# Side-chain changes in a minibinder designed against PhoU

The target was the phosphate transport system regulatory protein PhoU from Actinomycetes, possibly a single domain of it. Its site was a largely helical surface with a long hydrophobic stretch flanked by charged residues and loops. The binder was an 84-residue miniprotein built on two helices.

Target sequence: MRDAYHEELDSIGEGLVEMARLVGSAVGRATTAMLDADLKLAESVIAADQKVDDLQHDLEARAIALLARQQPVATDLRIVVTSLRMSADLERSGDLAQHVAKLARLRFPESAVPRDLHATILEMGQLAQRLMAKAAEVIITEGRRPGCSSWSRTTTRWTCCTGLLFQHLI

Starting binder sequence: DDDDDDEEEEERRERVETATAIVAVLQREYLKMMESLVEGLESSSSGDDDDKREEFLKDLDKFLSLMGRAEREIDELKEALKND

A model of the two together, with the target as the first chain:
Amino acid sequence: MRDAYHEELDSIGEGLVEMARLVGSAVGRATTAMLDADLKLAESVIAADQKVDDLQHDLEARAIALLARQQPVATDLRIVVTSLRMSADLERSGDLAQHVAKLARLRFPESAVPRDLHATILEMGQLAQRLMAKAAEVIITEGRRPGCSSWSRTTTRWTCCTGLLFQHLI
Amino acid sequence: DDDDDDEEEEERRERVETATAIVAVLQREYLKMMESLVEGLESSSSGDDDDKREEFLKDLDKFLSLMGRAEREIDELKEALKND
């Protein structure tokens, strides 16, 4: 690596991906605890929330330090700003996973979810967790990949299609 | 030689920017669905369940359809990158 700037920028992305993995695990475990009325699993999710909070604070401190010491160009500035937004959204997702685990604990020994919704909510949780993992893998794999020749053309198509797809959720 | 290295580094940063934006969009939609789930579960113990349950189920159907399509798009992207 030629300089400390690029190392810090990469480390912010890597921290964001690690945070996403922790939150994805918490969401998956909270969903399972809710569906299965698993008190022990619910308590483990509740106990793990502090690590997500710690990672968010560390990521934000490093992003702020990078902004203060360096003058990111427009692309790199957008990466840092997006990473900060994503870390805030991930922290909220972790808080929601904790909330779901608390509902599972409150309703123990019964499931918090009506029986006729179990399969659908399981599918929702599994699909969402799978999507987050695949997207995080793309960041790590393609962000470190040397000499990729087709990413920018494929990326433009993908970003456009993803934006259009997600407009329907509003 | 140095110009080539600069172009590859800029492409790498553009890849990181785009991938970060994709994950941010997916995560925001997931957050919205989780908020809807929690609201649906808490309100199912209230007296206005029918209207909120129907809206939740409608939102859930839309979410599953669009996320399934998003998964296919991500899988196609990963496959295209392998062939490159």

Nothing here was measured: all structures were predicted, and every outcome was inferred from them. Each variant was compared with the parent sequence, meaning the best design up to that point. Mutated positions belong to the binder, and the residues they touched belong to the target.

## 1. Positions 16 and 53

The first variant combined V to T at position 16 with R to Y at position 53. V16, in helix 1, had packed against I79, and R53, in helix 2, had formed a salt bridge with D116.

The pair was computed to be neutral, and the starting sequence remained the parent. In a shifted pose, T16 lay against V138, while Y53 hydrogen-bonded to D116 and packed on L117. Tyrosine's hydroxyl and ring may together have compensated for the lost salt bridge.

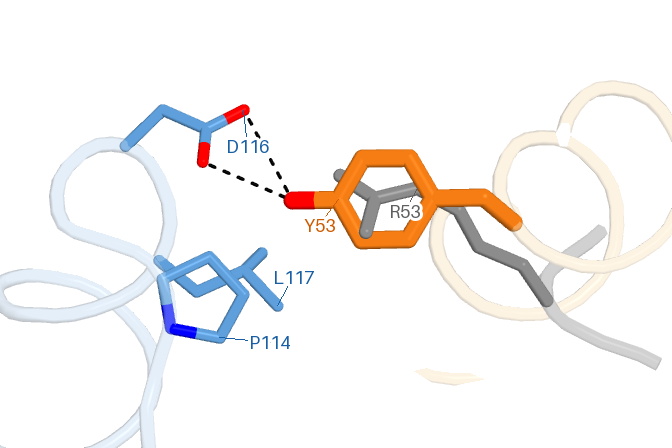
R to Y at position 53 near target P114, D116 and L117, with the old side chain gray, the new one orange and target residues blue. Dashes in these pictures mark polar contacts in a single prediction; the text follows the consensus of the predictions, so the two can differ.

## 2. Positions 21 and 42

Helix 1 received A to K at position 21 and E to W at position 42. A21 had only grazed T82, whereas E42 had hydrogen-bonded to H99 and packed on L103.

This variant was computed to be favorable and became the parent sequence. The binder repositioned, with K21 against F166 and W42 against L106 and R107. A broad indole ring suits leucine and the flat face of arginine, which may explain the gain, although the lysine could also have contributed.

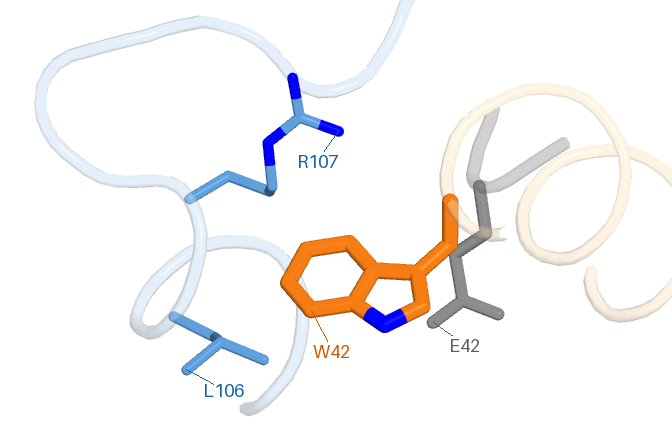
E to W at position 42 with target L106 and R107, the old binder overlaid on the new pose.

## 3. Positions 62 and 71

In helix 2, K to L at position 62 accompanied E to A at position 71. K62 had no stable partner. E71 had packed along L127, R130 and K134 and formed a salt bridge with R130.

The result was computed to be strongly unfavorable, and the binder could not be placed reliably. Alanine offers neither glutamate's reach nor its charge, making position 71 the likelier cause.

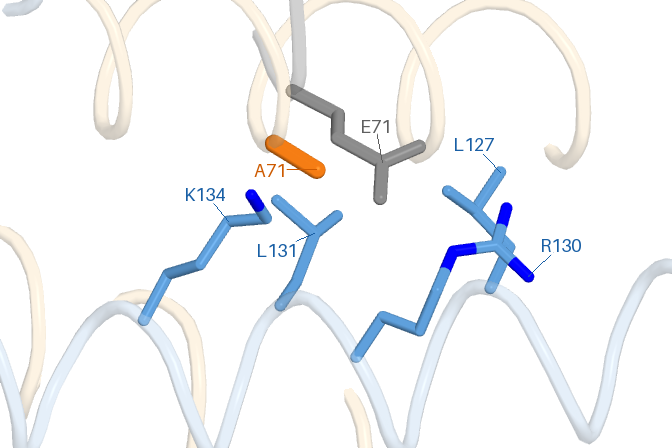
E to A at position 71 with target L127, R130, L131 and K134, the variant overlaid on the parent's pose.

## 4. Positions 30 and 31

Adjacent helix 1 residues were changed, Y to H at position 30 and L to F at position 31. Y30 had contacted V27, L96, M124 and A128 and hydrogen-bonded to T31 of the target. L31 had rested on L96.

These mutations were computed to be highly unfavorable, leaving no dependable pose. The shorter, more polar histidine may have filled the hydrophobic patch poorly, or phenylalanine may have crowded it.

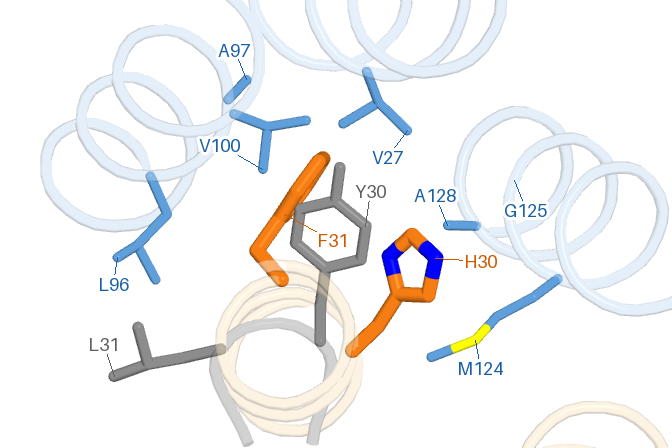
Y to H at position 30 and L to F at position 31, with target residues including V27, L96, M124 and A128.

## 5. Positions 67 and 75

This variant carried M to Y at position 67 and D to E at position 75, both in helix 2. M67 had packed on L127 and L131, and D75 had formed a salt bridge with K134.

The combination was computed to be very unfavorable, and its placement was uncertain. Since position 75 kept its charge, the more plausible problem was a rigid ring replacing flexible methionine against the leucines.

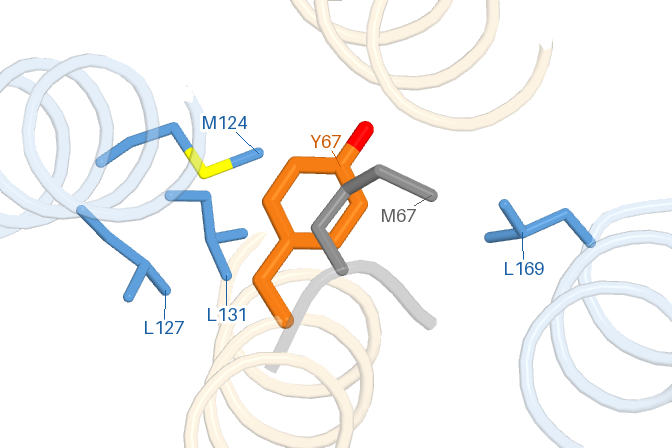
M to Y at position 67 with target M124, L127, L131 and L169.

## 6. Positions 25 and 74

V to G at position 25 was paired with I to L at position 74. V25, in helix 1, had touched F166 and L169, while I74, in helix 2, had packed on K134.

The computed effect was negligible, so the parent was retained. G25 scarcely reached F166, and L74 still packed on K134 as the pose shifted. Contacts gained elsewhere, including binder V23 with target M132, may have offset the missing valine.

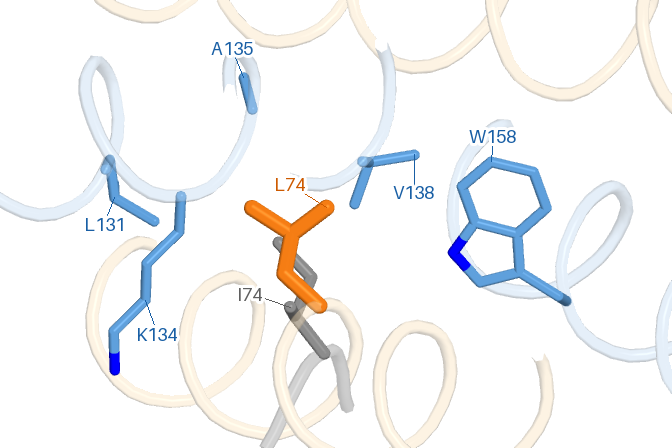
I to L at position 74 with target L131, K134, A135, V138 and W158.

## 7. Positions 53 and 77

Helix 2 received R to Q at position 53 and L to E at position 77. In this parent, R53 had only brushed P114 and D116, whereas L77 had packed on W158.

The variant was computed to be unfavorable. The pose moved, leaving Q53 marginally in contact with P114 and E77 with T154. Exchanging a leucine that covered an aromatic surface for a carboxylate was probably the greater cost.

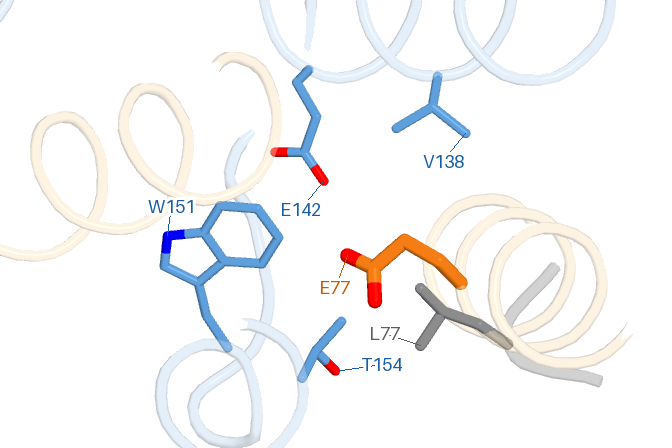
L to E at position 77 with target V138, E142, W151 and T154, the old binder overlaid on the new pose.

## 8. Positions 41 and 53

L to I at position 41 was combined with R to M at position 53. L41, late in helix 1, had packed on the loop residues A112 and P114, and R53 had lightly touched P114 and D116.

Despite their modest chemistry, the mutations were computed to be strongly unfavorable, and no reliable complex emerged. Isoleucine's branching might have fitted the loop poorly, but the earlier contacts did not explain so large an effect.

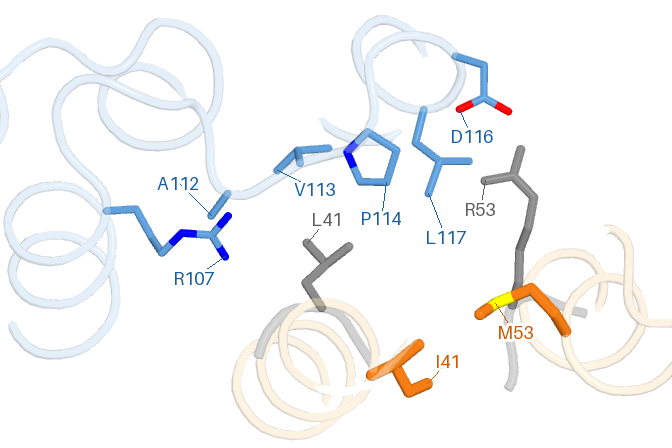
L to I at position 41 and R to M at position 53 near target A112, P114, D116 and L117, the variant overlaid on the parent's pose.

## 9. Positions 64 and 78

Two helix 2 side chains were shortened, L to S at position 64 and K to T at position 78. L64 had packed on E123 and M124. K78 had formed a salt bridge with E137 but sat near the like-charged K134.

The change was computed to be neutral and was not kept. In the adjusted pose, S64 made only faint contact with M124, and T78 with V138. Relief of repulsion, along with a new salt bridge from binder R12 to target E142, may have balanced the losses.

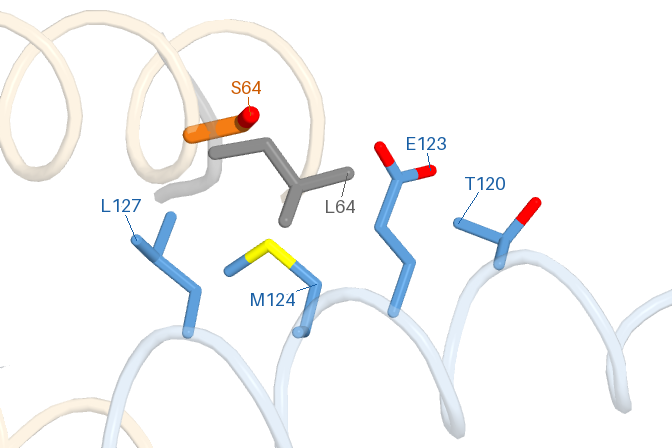
L to S at position 64 with target T120, E123, M124 and L127.

## 10. Positions 60 and 81

Helix 2 received L to F at position 60 and L to F at position 81. L60 had lain against T120 and M124, and L81 against W151 and T154.

The double substitution was computed to be highly unfavorable, with no trustworthy binding geometry. One or both sites may have lacked room for a rigid aromatic ring.

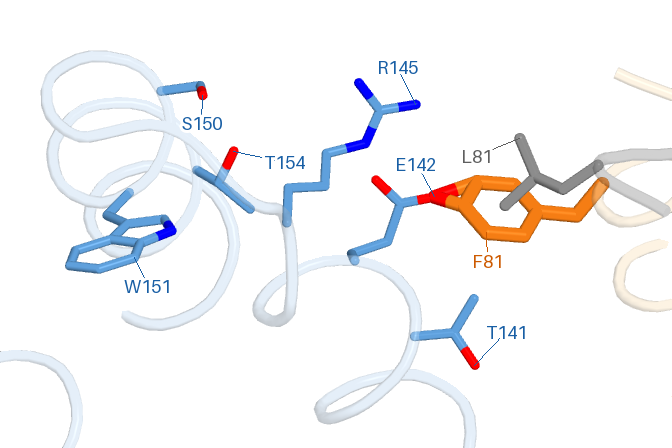
L to F at position 81 with target residues including R145, W151 and T154.

## 11. Positions 19 and 69

The mutations were A to L at position 19 and R to D at position 69. A19, in helix 1, had nestled against M86, A135 and I139, while R69, in helix 2, had grazed L165.

No appreciable change was computed, and the parent stood. L19 only skimmed V138, and D69 had no lasting partner. The binder apparently accommodated the leucine by moving, so the added bulk brought little packing of its own.

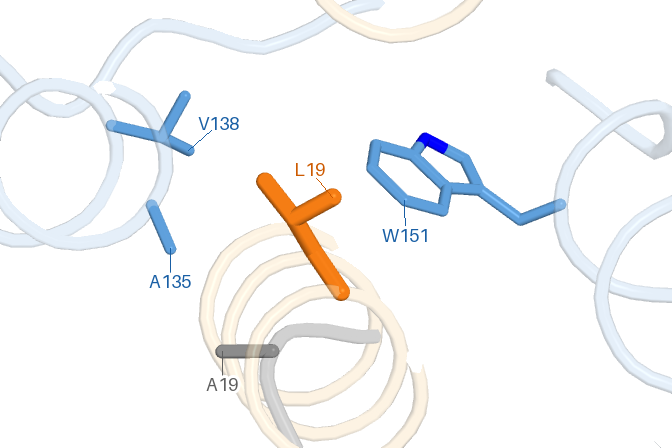
A to L at position 19 with target A135, V138 and W151, the old binder overlaid on the new pose.

## 12. Positions 27 and 82

Q to L at position 27 was made together with K to A at position 82. Q27, midway along helix 1, had packed on R92. K82, late in helix 2, had no steady contact.

The pair was computed to be favorable and was carried forward as the parent sequence. As the pose shifted, binder L27 settled against target V27, A128 and M132, while A82 remained free. Matching a nonpolar side chain to this hydrophobic patch was the likely benefit, though it was not tested alone. Binder E10 and R12 also gained salt bridges with target R78 and E142, respectively.

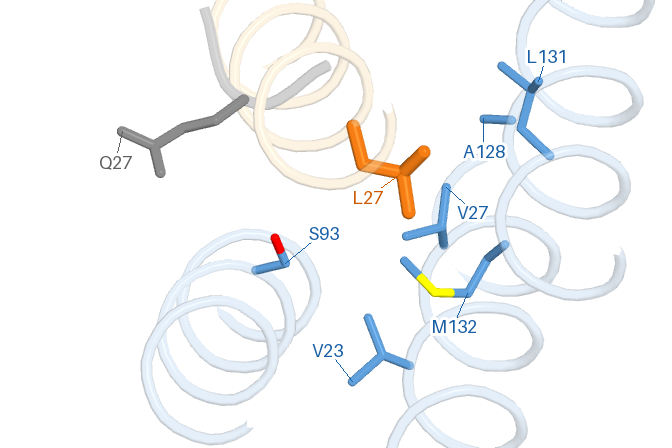
Q to L at position 27 with target residues including V27, A128 and M132, the old binder overlaid on the new pose.

## 13. Positions 17 and 45

This variant introduced E to V at position 17 and S to H at position 45. E17, in helix 1, had packed on T82, and S45, in the connecting loop, had no persistent partner.

It was computed to be unfavorable. V17 still packed on T82 and H45 made no steady contact, although binder R15 lost a hydrogen bond to target T154. The contacts at the mutated positions offered no clear explanation.

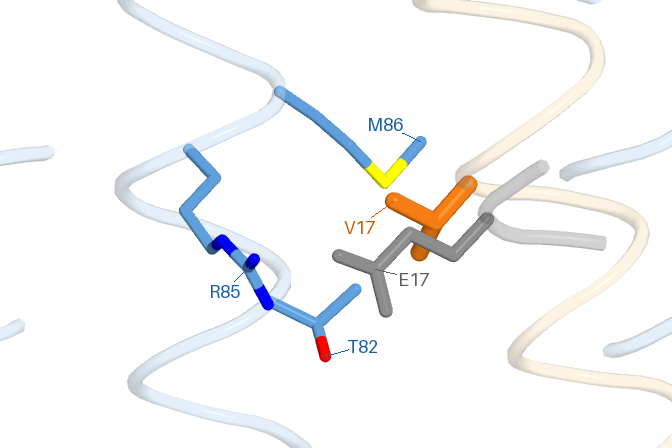
E to V at position 17 with target T82, R85 and M86.

## 14. Positions 67 and 71

M to F at position 67 was joined by E to L at position 71. M67 had packed on L127, A128 and L131. E71 had contacted L127, L131 and K134 and formed salt bridges with R130 and K134.

The outcome was computed to be very unfavorable, and the pose could not be assigned with confidence. Leucine cannot pair with the basic residues, and phenylalanine may have fitted poorly, as suspected for tyrosine in variant 5.

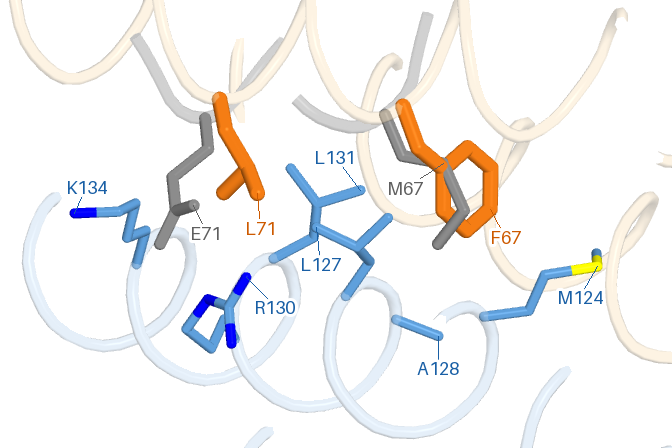
M to F at position 67 and E to L at position 71, with target residues including L127, R130, L131 and K134.

## 15. Positions 22 and 84

I to E at position 22 was paired with D to L at position 84. I22, in helix 1, had packed on W158 and T162, and the C-terminal D84 had formed a salt bridge with R145.

These changes were computed to be unfavorable. E22 retained only W158, and L84 touched R145 without charge pairing. The salt bridges of binder E10 and R12 also disappeared. Either a charge placed against tryptophan or the lost ion pairs could account for the decline.

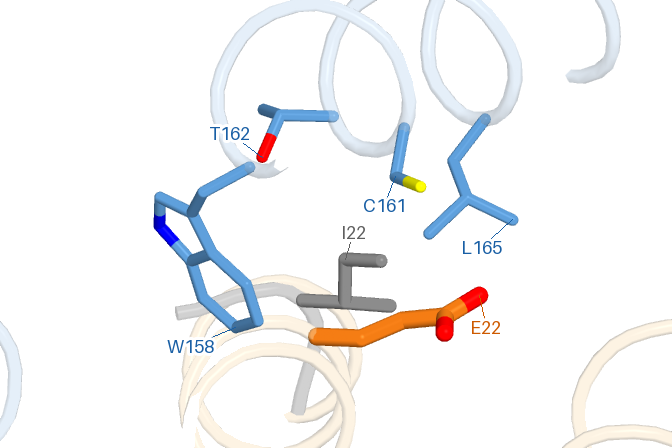
I to E at position 22 with target W158, C161, T162 and L165.

## 16. Positions 5 and 71

The mutations were D to W at position 5 and E to W at position 71. D5, near the N-terminus, had no stable contact, while E71 had packed on L127 and L131 and paired with R130 and K134.

The variant was computed to be strongly unfavorable. In a displaced pose, W5 brushed T75, and W71 packed on R130, L131, K134 and W158 without salt bridges. Variants with alanine, leucine or tryptophan here had all fared badly, suggesting that the negative charge mattered, although each carried a second mutation.

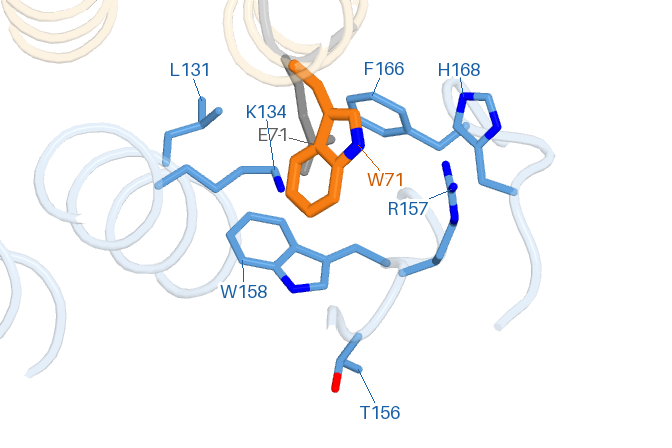
E to W at position 71 with target residues including L131, K134 and W158, the old binder overlaid on the new pose.

## 17. Positions 38 and 67

V to I at position 38 was combined with M to V at position 67. V38, in helix 1, had packed on target M34, L103 and A112, and M67 on L127, A128 and L131.

Together they were computed to be highly unfavorable. I38 lost its contact with target M34, and V67 no longer reached A128. Since both larger and smaller replacements at position 67 had accompanied large declines, methionine's length and flexibility may have been important.

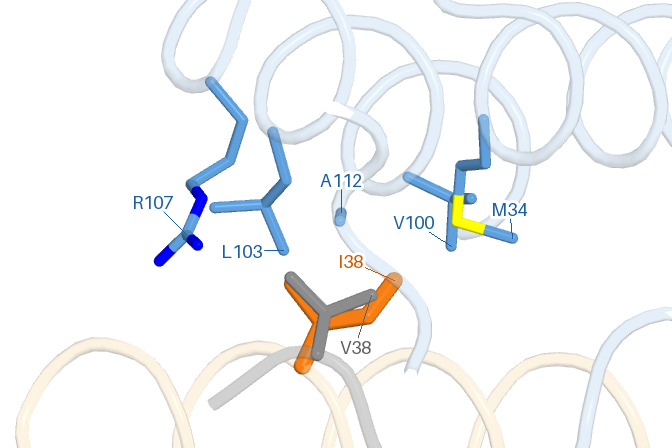
V to I at position 38 with target M34, V100, L103, R107 and A112.

## 18. Positions 38 and 53

Here V to I at position 38 accompanied R to Y at position 53. V38 had packed on target M34, L103 and A112, and R53 had formed a salt bridge with D116.

This combination was computed to be favorable and was kept. I38 held all of valine's partners, Y53 hydrogen-bonded to D116 and packed on L117, and binder W42 gained a hydrogen bond to the backbone of target A112. Fuller packing around this target loop may explain the gain, but neither mutation was isolated. The result also pointed to position 67 as the likelier liability in variant 17.

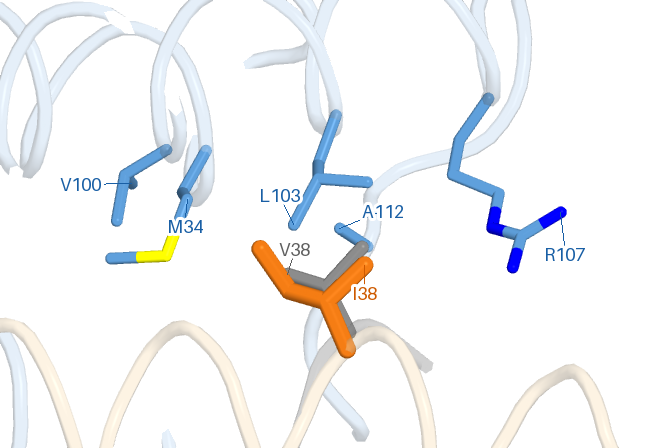
V to I at position 38 among target M34, V100, L103, R107 and A112.

## The resulting design

Variant 18 was the best overall. It was computed to be far more favorable than the start, with a confidently predicted interface, and carried the new residues K21, L27, I38, W42, Y53 and A82.

Final binder sequence: DDDDDDEEEEERRERVETATKIVAVLLREYLKMMESLIEGLWSSSSGDDDDKYEEFLKDLDKFLSLMGRAEREIDELKEALAND

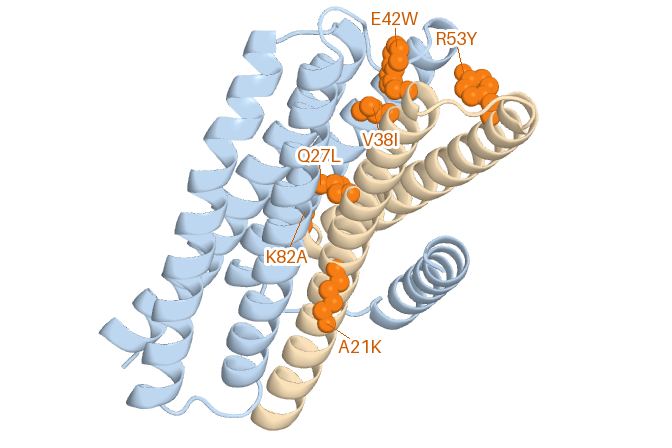
The final complex, with the target pale blue, the binder pale orange and side chains that differ from the start as orange spheres.

## What the predictions favored

The predictions favored a hydrophobic center with charge pairing along its border, although paired mutations left individual contributions uncertain. On binder helix 1, L27, Y30 and L31 covered the patch around target V27, with Y30 also hydrogen-bonding to target T31. Further along, binder I38, L41, W42 and Y53 supplied aliphatic and aromatic packing around the target loop containing A112 and P114.

On helix 2, the predictions favored leucine at position 60 against target M124, flexible methionine at 67 against L127 and L131, and glutamate at 71 beside R130 and K134. Binder positions 22 and 77 appeared to suit nonpolar side chains, and position 84 an acid near target R145.

The changes to avoid, on these predictions, were removing the charge at position 71, replacing methionine at 67, placing acids at 22 or 77, and forcing aromatic rings into the leucine sites at 31, 60 and 81.